Biochemist: The target is the bacillithiol system redox-active protein YtxJ from Rhodothermus: MRPEVPDLSLTPLTDEAGLEAALAHSYREPILLFKHSRWCGISHRVREDVLRVAAARSVPLYEVVVQTARPVSDAIARRLGIRHETPQAFVIYQGQVVFHASHYAITPDALNETLDQLDRACSSDG

The starting antibody Fv, numbered sequentially along each chain, is: VH: EVQLVESGGGLVKPGGSLKLSCAASGFTFGVLMMSWVRQTPEKRLEWVAMINVFIDIIYYPDSVKGRFTISRDNAKNTLYLQMSSLRSEDTAMYYCARRGPRGHRVYWGQGTLVTVSA VL: DIQMTQSPASQSASLGESVTITCLASQTIYVAVAWYQQKPGKSPQLLIYATDELADGVPSRFSGSGSGTKFSFKISSLQAEDFVSYYCQQHYSHIYTFGGGTKLEIK

Here is the predicted structure of the unmutated complex.
């Protein structure tokens, strides 16, 4: 029996090229983007929820750690036009933000509702 | 099938106003991004407005900012473009456009012609 | 606004040949370029997005490449229906911009 590997759908964002690759991928399918703060208890708590949603729905998850990738965190705010906060989560589709939330507003219910709306939109086009 | 039908174009004097409509059918309105694109008589394509209905964010280029307003009526499945302070350079065919799910297509209407002339 | 400089403005070619159209962005747009085809009297139609991703139903003779500021669009083995106009478009910024277009004419 192979040892279980933690969910590896998470892709760290460490430079702006990585951010642009993630946004380009969002044209194929919805993605999750998470701003994580190592020094924030809320960020650690909600991070597990984001990971579980990404795994359960097989949605690509991209994470920036603000303490180690400040330029990428700043690029996200500029590129997406949404004020920086931590923790902060985005659902992105076709290069556009379709959901964002910060702190305890980042919930599995909110993320799943957004993803369900996108699934319905994809189905309705036939 | 996805359909987008623009209407409301016509002849208008400089400084005038016009409201364009885009009637949408064949998809779930209000869950994907929609936009207005124009094509000038010189065949240049210009993106003039986009609405992200998920987070209620609207984008305009500087050429129309402050003069054009995009809006929607979800109950009628209709996208609007209110144009004011019209100039001769606003003369163009105006299309509404919507990117399909999964990024594989962009749907366009047939366009509605706006002519701004004294 | 990001300027997209498209060249050539027009090109003549024969059936079965290949052609390449180029767009230069005024700043890096990484991979965020799309290519559109427009037939006379019709609305534009998406061919390629994100540099090299083919849109739904687009034949494989259409291809794209590039990154950063320089992007290329190629049509291999030209068919009669390909002699129309083509536009690049950046989708990097929230304010999308198009190239000036290329009219492809049969020799």
């Amino acid at each position: 029996m192979r040892p279980e590997v933690p969910d590896l759908s998470l892709t760290p964002l460490t430079d702006e090229a990585g951010l642009e690759a993630a946004l380009a991928h969002s044209y194929r399918e919805p993605i999750l983007l998470f701003k994580h703060s190592r020094w924030c208890g809320i960020s650690h708590r909600v991070r597990e929820d984001v990971l579980r949603v990404a795994a359960a729905r097989s949605v690509p998850l991209y994470e920036v750690v603000v303490q180690t990738a400040r330029p990428v965190s700043d690029a996200i705010a500029r590129r997406l036009g949404i004020r920086h906060e931590t923790p902060q989560a985005f659902v992105i589709y076709q290069g556009q933000v379709v959901f964002h939330a910060s702190h305890y507003a980042i919930t599995p219910d909110a993320l799943n509702e957004t993803l369900d709306q996108l699934d319905r939109a994809c189905s309705s086009d036939g | 099938e996805v359909q987008l039908v623009e209407s409301g174009g016509g002849l208008v004097k400089p400084g005038g106003s016009l409201k364009l409509s885009c009637a949408a059918s064949g998809f779930t309105f209000g869950v994907l991004m929609m936009s207005w694109v124009r094509q000038t008589p010189e065949k240049r394509l210009e993106w003039v407005a986009m609405i992200n209905v998920f987070i209620d964010i609207i984008y305009y280029p500087d050429s129309v900012k402050g003069r054009f307003t995009i809006s929607r009526d979800n109950a009628k499945n209709t996208l609007y473009l209110q144009m004011s302070s019209l100039r001769s350079e606003d003369t163009a065919m105006y299309y509404c456009a919507r990117r399909g799910p999964r990024g594989h297509r962009v749907y366009w209407g047939q366009g509605t012609l706006v002519t701004v002339s004294a | 606004d990001i300027q997209m400089t498209q060249s050539p403005a027009s090109q003549s070619a024969s059936l079965g040949e290949s052609v390449t159209i180029t767009c230069l962005a005024s700043q890096t747009i990484y991979v965020a370029v799309a290519w559109y085809q427009q037939k006379p009297g019709k609305s534009p139609q998406l061919l390629i997005y994100a540099t090299d991703e083919l849109a739904d139903g687009v034949p494989s003779r259409f291809s794209g490449s590039g990154s950063g500021t320089k992007f290329s669009f190629k049509i291999s083995s030209l068919q009669a229906e390909d002699f129309v106009s083509y536009y690049c478009q950046q989708h990097y910024s929230h304010i999308y911009t198009f190239g000036g277009g290329t009219k492809l004419e049969i020799k």

Structural biologist: The structures and binding effects here are model predictions, so experiments might show something different.

Biochemist: Is the variant with VH M33L and R102K an improvement over the starting design?

Structural biologist: Yes, a predicted improvement, and it becomes the working design. VH L33 rests against target Q96, as the methionine did. VH R102 made a backbone hydrogen bond to target Y93 and packed against C122, whereas the lysine only grazes the target. VH R98 also loses its salt bridge to target D125. These losses don't explain the gain, and neither change can take sole credit.

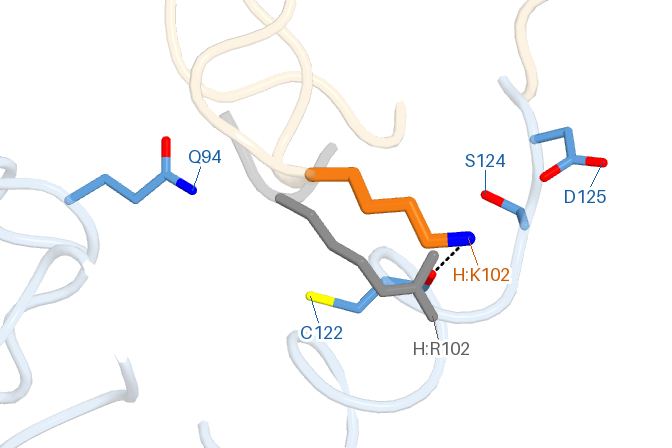
VH R102K is shown near target Q94, C122, S124 and D125, with the old side chain gray, the new one orange and target residues blue. Dashes in these pictures mark polar contacts in a single prediction; the discussion ignores those that don't recur across predictions.

Biochemist: Does VH L32I make this a better or a worse binder?

Structural biologist: Neither; predicted binding stays comparable, so leucine remains. It skims target Y93, Q94 and V98, while isoleucine, branching nearer the backbone, settles against Y93, Q94 and Q96 without evident benefit.

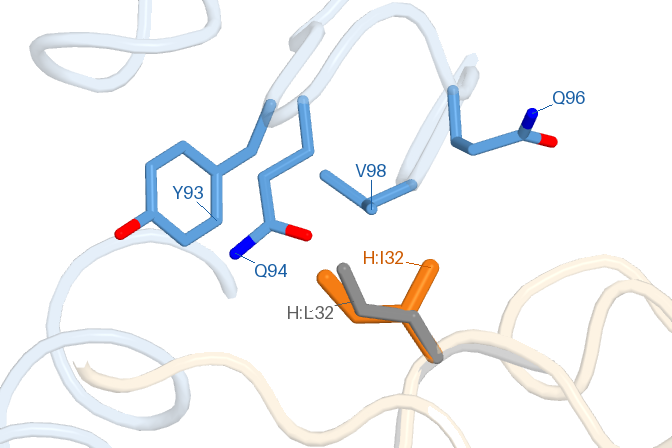
VH L32I is shown with target Y93, Q94, Q96 and V98.

Biochemist: Is VL E53D likely to make the binder stickier?

Structural biologist: No, binding is predicted to be unchanged, and glutamate stays. The shorter aspartate keeps the charge but loses a faint contact with target R28, which probably contributes little.

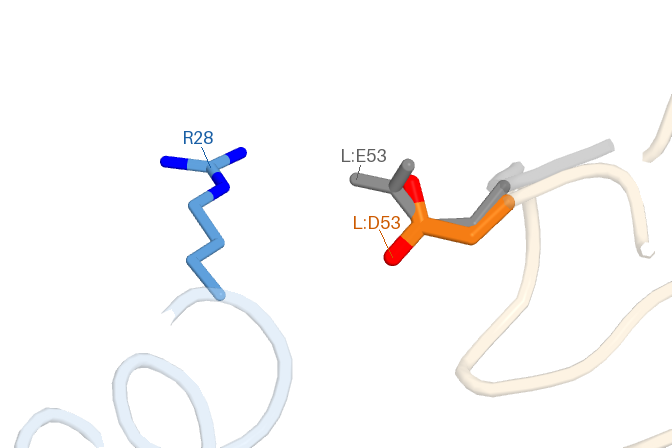
VL E53D is shown with target R28.

Biochemist: Does VH R105I damage the interface?

Structural biologist: Yes, predicted binding suffers badly, so arginine stays. This CDR-H3 arginine has no stable target contact, and the variant can't be placed reliably, so contacts offer no explanation. Replacing a charged side chain with a branched hydrophobic one may disturb the loop.

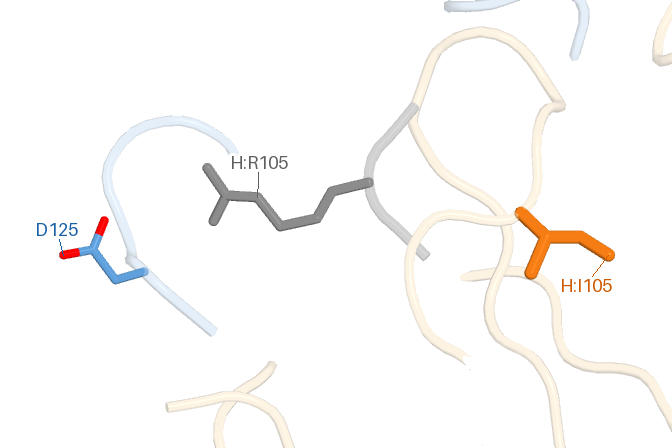
VH R105I is overlaid on the working design's pose, with target D125.

Biochemist: Does VH Y107D gain or lose affinity?

Structural biologist: Neither; computed affinity is conserved, and tyrosine stays. Aspartate gives up a glancing contact with target D125. VH R98 regains its salt bridge, and the VH G100 and G103 backbones hydrogen-bond to target Q94, but these additions bring no net advantage.

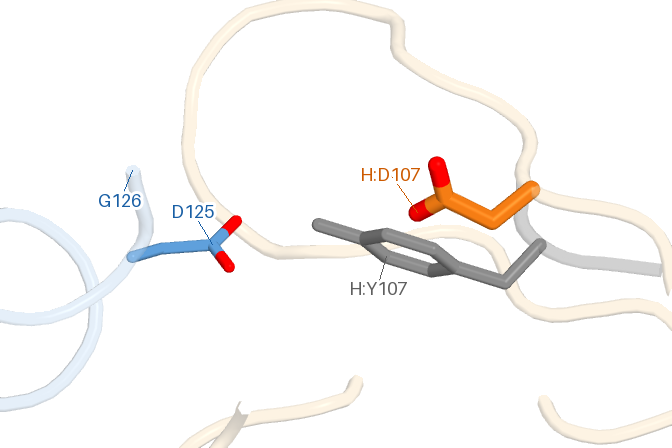
VH Y107D is shown with target D125 and G126.

Biochemist: What is the expected outcome of VH I55P?

Structural biologist: Greatly diminished binding is expected, so isoleucine stays. From CDR-H2, it lies against target strand residues V97, V98 and H100. The proline variant has no dependable pose. Proline plausibly removes that hydrophobic packing, and its ring may bend the loop unfavorably.

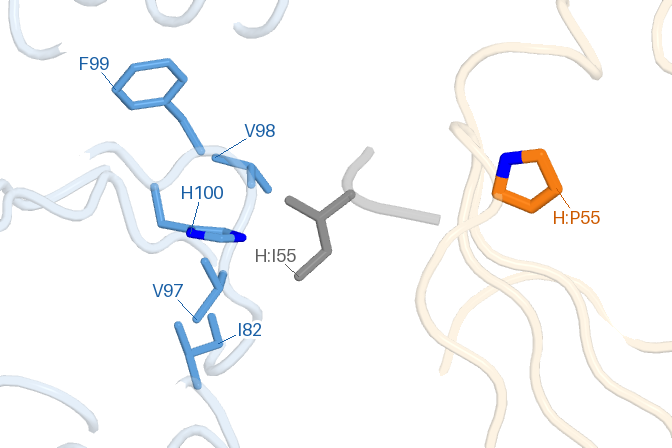
VH I55P is overlaid on the working design's pose, with target I82, V97, V98, F99 and H100.

Biochemist: Is VH G26L an improvement over the working design?

Structural biologist: No, it's predicted to be on par, and glycine stays. Leucine brushes target S124 from a CDR-H1 position that had no lasting contact. New hydrogen bonds appear elsewhere, to target Q94 and E16, without shifting the outcome.

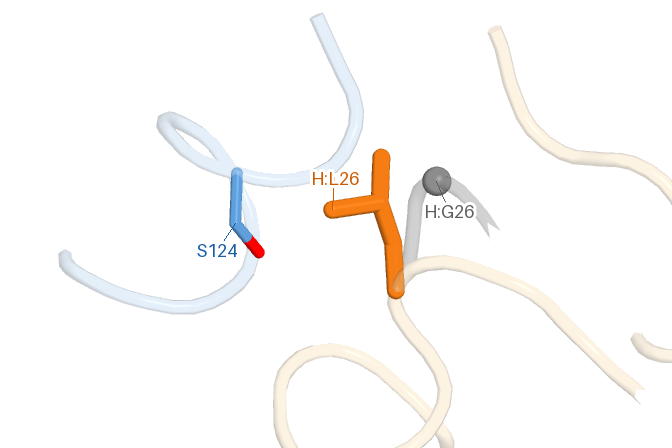
VH G26L is shown with target S124.

Biochemist: Do VH N52Q and K102I together make a better or a worse binder?

Structural biologist: A far worse one in the predictions, so both are dropped. VH N52 hydrogen-bonds to the backbone of target V97, while VH K102 lightly touches target Q94, C122, S124 and D125. The variant's placement is uncertain. Glutamine may be too long for that bond, or isoleucine may suit the mostly polar patch poorly, but their effects can't be separated.

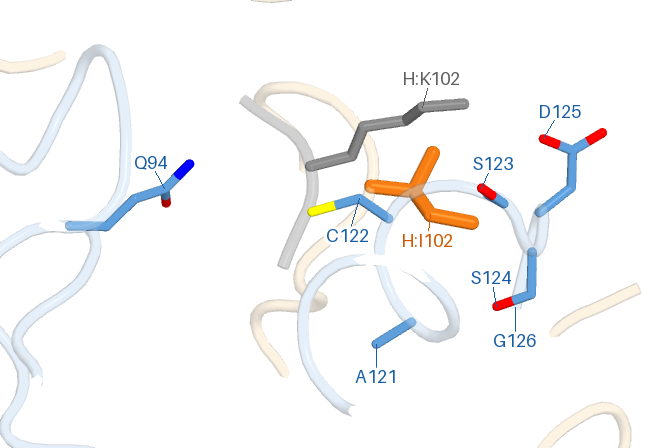
VH K102I is overlaid on the working design's pose, with target Q94 and A121 through G126.

Biochemist: Is VL A32N likely to make the binder stickier?

Structural biologist: Yes, it's predicted to be stickier, and it joins the working design. Alanine in this CDR-L1 position made no consistent contact, whereas asparagine hydrogen-bonds to target helix residues E20 and R79. Its amide can both donate and accept, which probably suits this oppositely charged pair. Elsewhere, the VH R98 salt bridge returns and bonds form to target Q94 and E16, though VH L33 loses its packing.

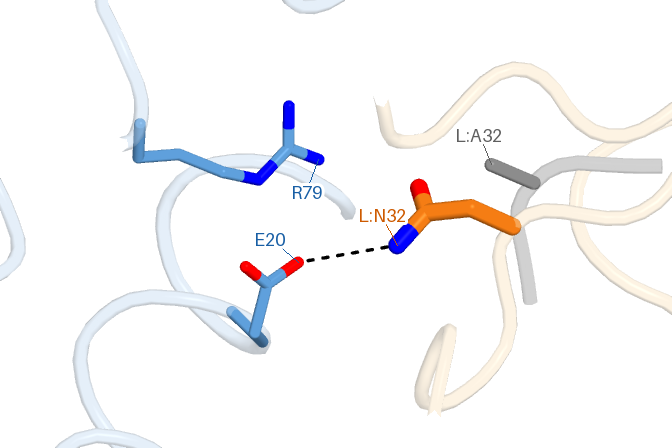
VL A32N is shown with target E20 and R79.

Biochemist: Do VH L32H and R99N together damage the interface?

Structural biologist: Yes, modelled binding suffers severely, and neither is kept. VH L32 packs against target Y93, but histidine merely grazes A121 and D125. VH R99 lies against target Y27 and Q94 and hydrogen-bonds to the latter, which the shorter asparagine scarcely reaches. Either loss could matter, and contacts gained nearby apparently don't compensate.

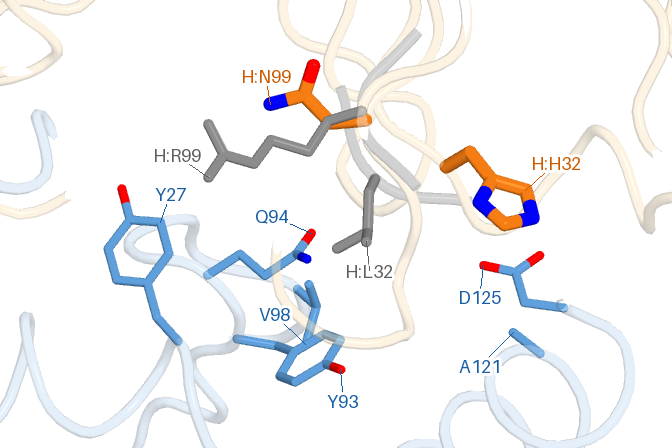
VH L32H and R99N are shown with target Y27, Y93, Q94, V98, A121 and D125.

Biochemist: Does VH F29S gain or lose affinity?

Structural biologist: It gains predicted affinity and is carried forward. The CDR-H1 phenylalanine had no steady hold on the target. Serine bonds through its backbone to target S124 and D125, and through its hydroxyl to D125. Removing the bulky ring may let the loop settle against this polar tail, even though VH R98 loses its salt bridge there.

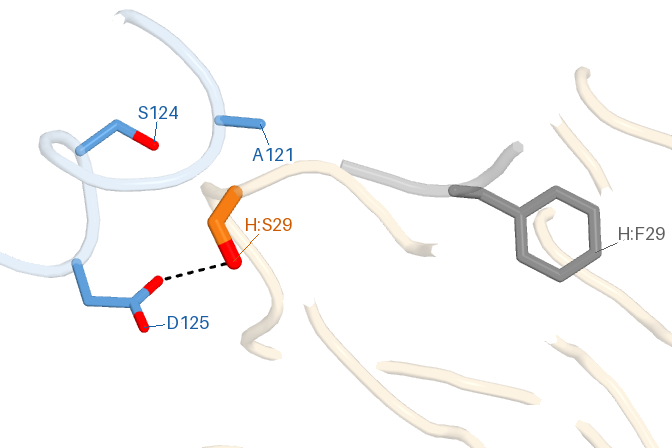
VH F29S is shown with target A121, S124 and D125.

Biochemist: What is the expected outcome of VH P101L?

Structural biologist: Improved binding is expected, and leucine enters the working design. This CDR-H3 position keeps its backbone bonds to target Y93 and Q94 and its packing against Y93 and A121, while trading C122 for L118. Reaching that hydrophobic helix residue probably helps, despite VL Y30 losing its bond to target E16.

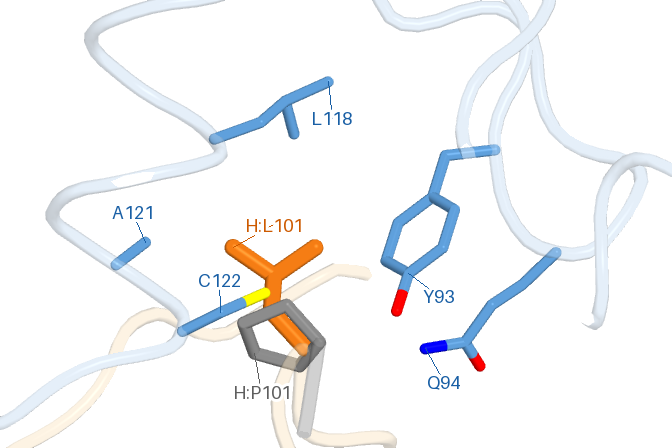
VH P101L is shown with target Y93, Q94, L118, A121 and C122.

Biochemist: Is VL H94N an improvement?

Structural biologist: No, it's on par in the predictions, so histidine stays. From CDR-L3, histidine hydrogen-bonds to the target R79 backbone and leans on L80. Asparagine only skims target R79, L80 and G81, suggesting the firmer contacts are dispensable.

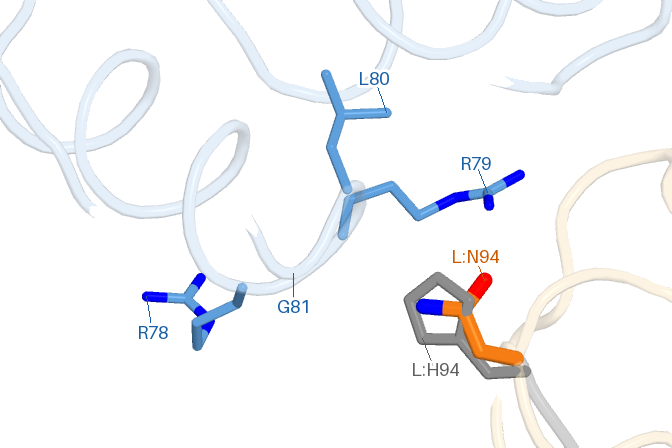
VL H94N is shown with target R78, R79, L80 and G81.

Biochemist: Does VH T28S make a better or a worse binder?

Structural biologist: Neither; computed binding stays comparable, and threonine remains. It brushes target S124 and D125, while serine, one methyl group smaller, makes a backbone hydrogen bond to S124 that seems to add little.

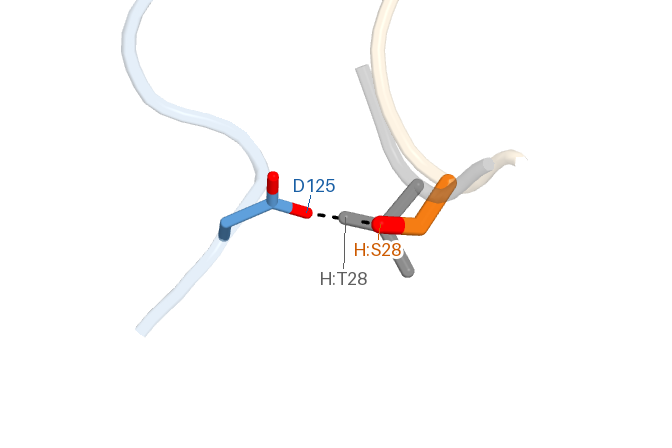
VH T28S is shown with target D125.

Biochemist: Which design comes out best overall?

Structural biologist: The one combining VH F29S, M33L, P101L and R102K with VL A32N. It has a confidently modelled interface and is predicted to bind far better than the start: VH: EVQLVESGGGLVKPGGSLKLSCAASGFTSGVLLMSWVRQTPEKRLEWVAMINVFIDIIYYPDSVKGRFTISRDNAKNTLYLQMSSLRSEDTAMYYCARRGLKGHRVYWGQGTLVTVSA VL: DIQMTQSPASQSASLGESVTITCLASQTIYVNVAWYQQKPGKSPQLLIYATDELADGVPSRFSGSGSGTKFSFKISSLQAEDFVSYYCQQHYSHIYTFGGGTKLEIK

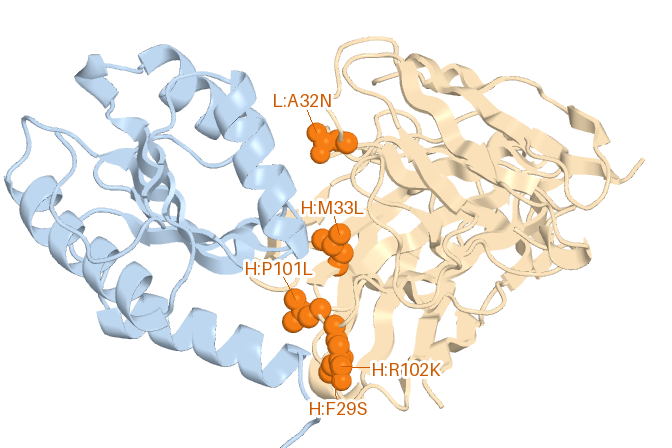
The final complex is shown with the target pale blue, the binder pale orange and side chains that differ from the start as orange spheres.

Biochemist: What does this target want from a binder?

Structural biologist: The predictions favor hydrophobic side chains against its strands and neighboring helix. VH F54, I55 and L101 cover target Y93, V97, V98, H100, L118 and A121, while VH L32 and L33 meet target Q96. Hydrogen bonds accompany that packing, from the short amide of VH N52 to target V97, and from VH R99 and the CDR-H3 backbone to target Q94.

On VL, they favor an amide at position 32 bridging target E20 and R79. Aromatic VL Y30 and Y92 pack around that site, and VL Y49 and H91 meet target Y27. Serine is preferred to phenylalanine at VH 29, although its bonds to the target's tail don't persist in the final model.

They argue against proline at VH 55, isoleucine at VH 105, and the VH pairs N52Q with K102I and L32H with R99N. Extra contacts alone don't guarantee better predicted binding, and a residue with no target contact isn't necessarily safe to replace.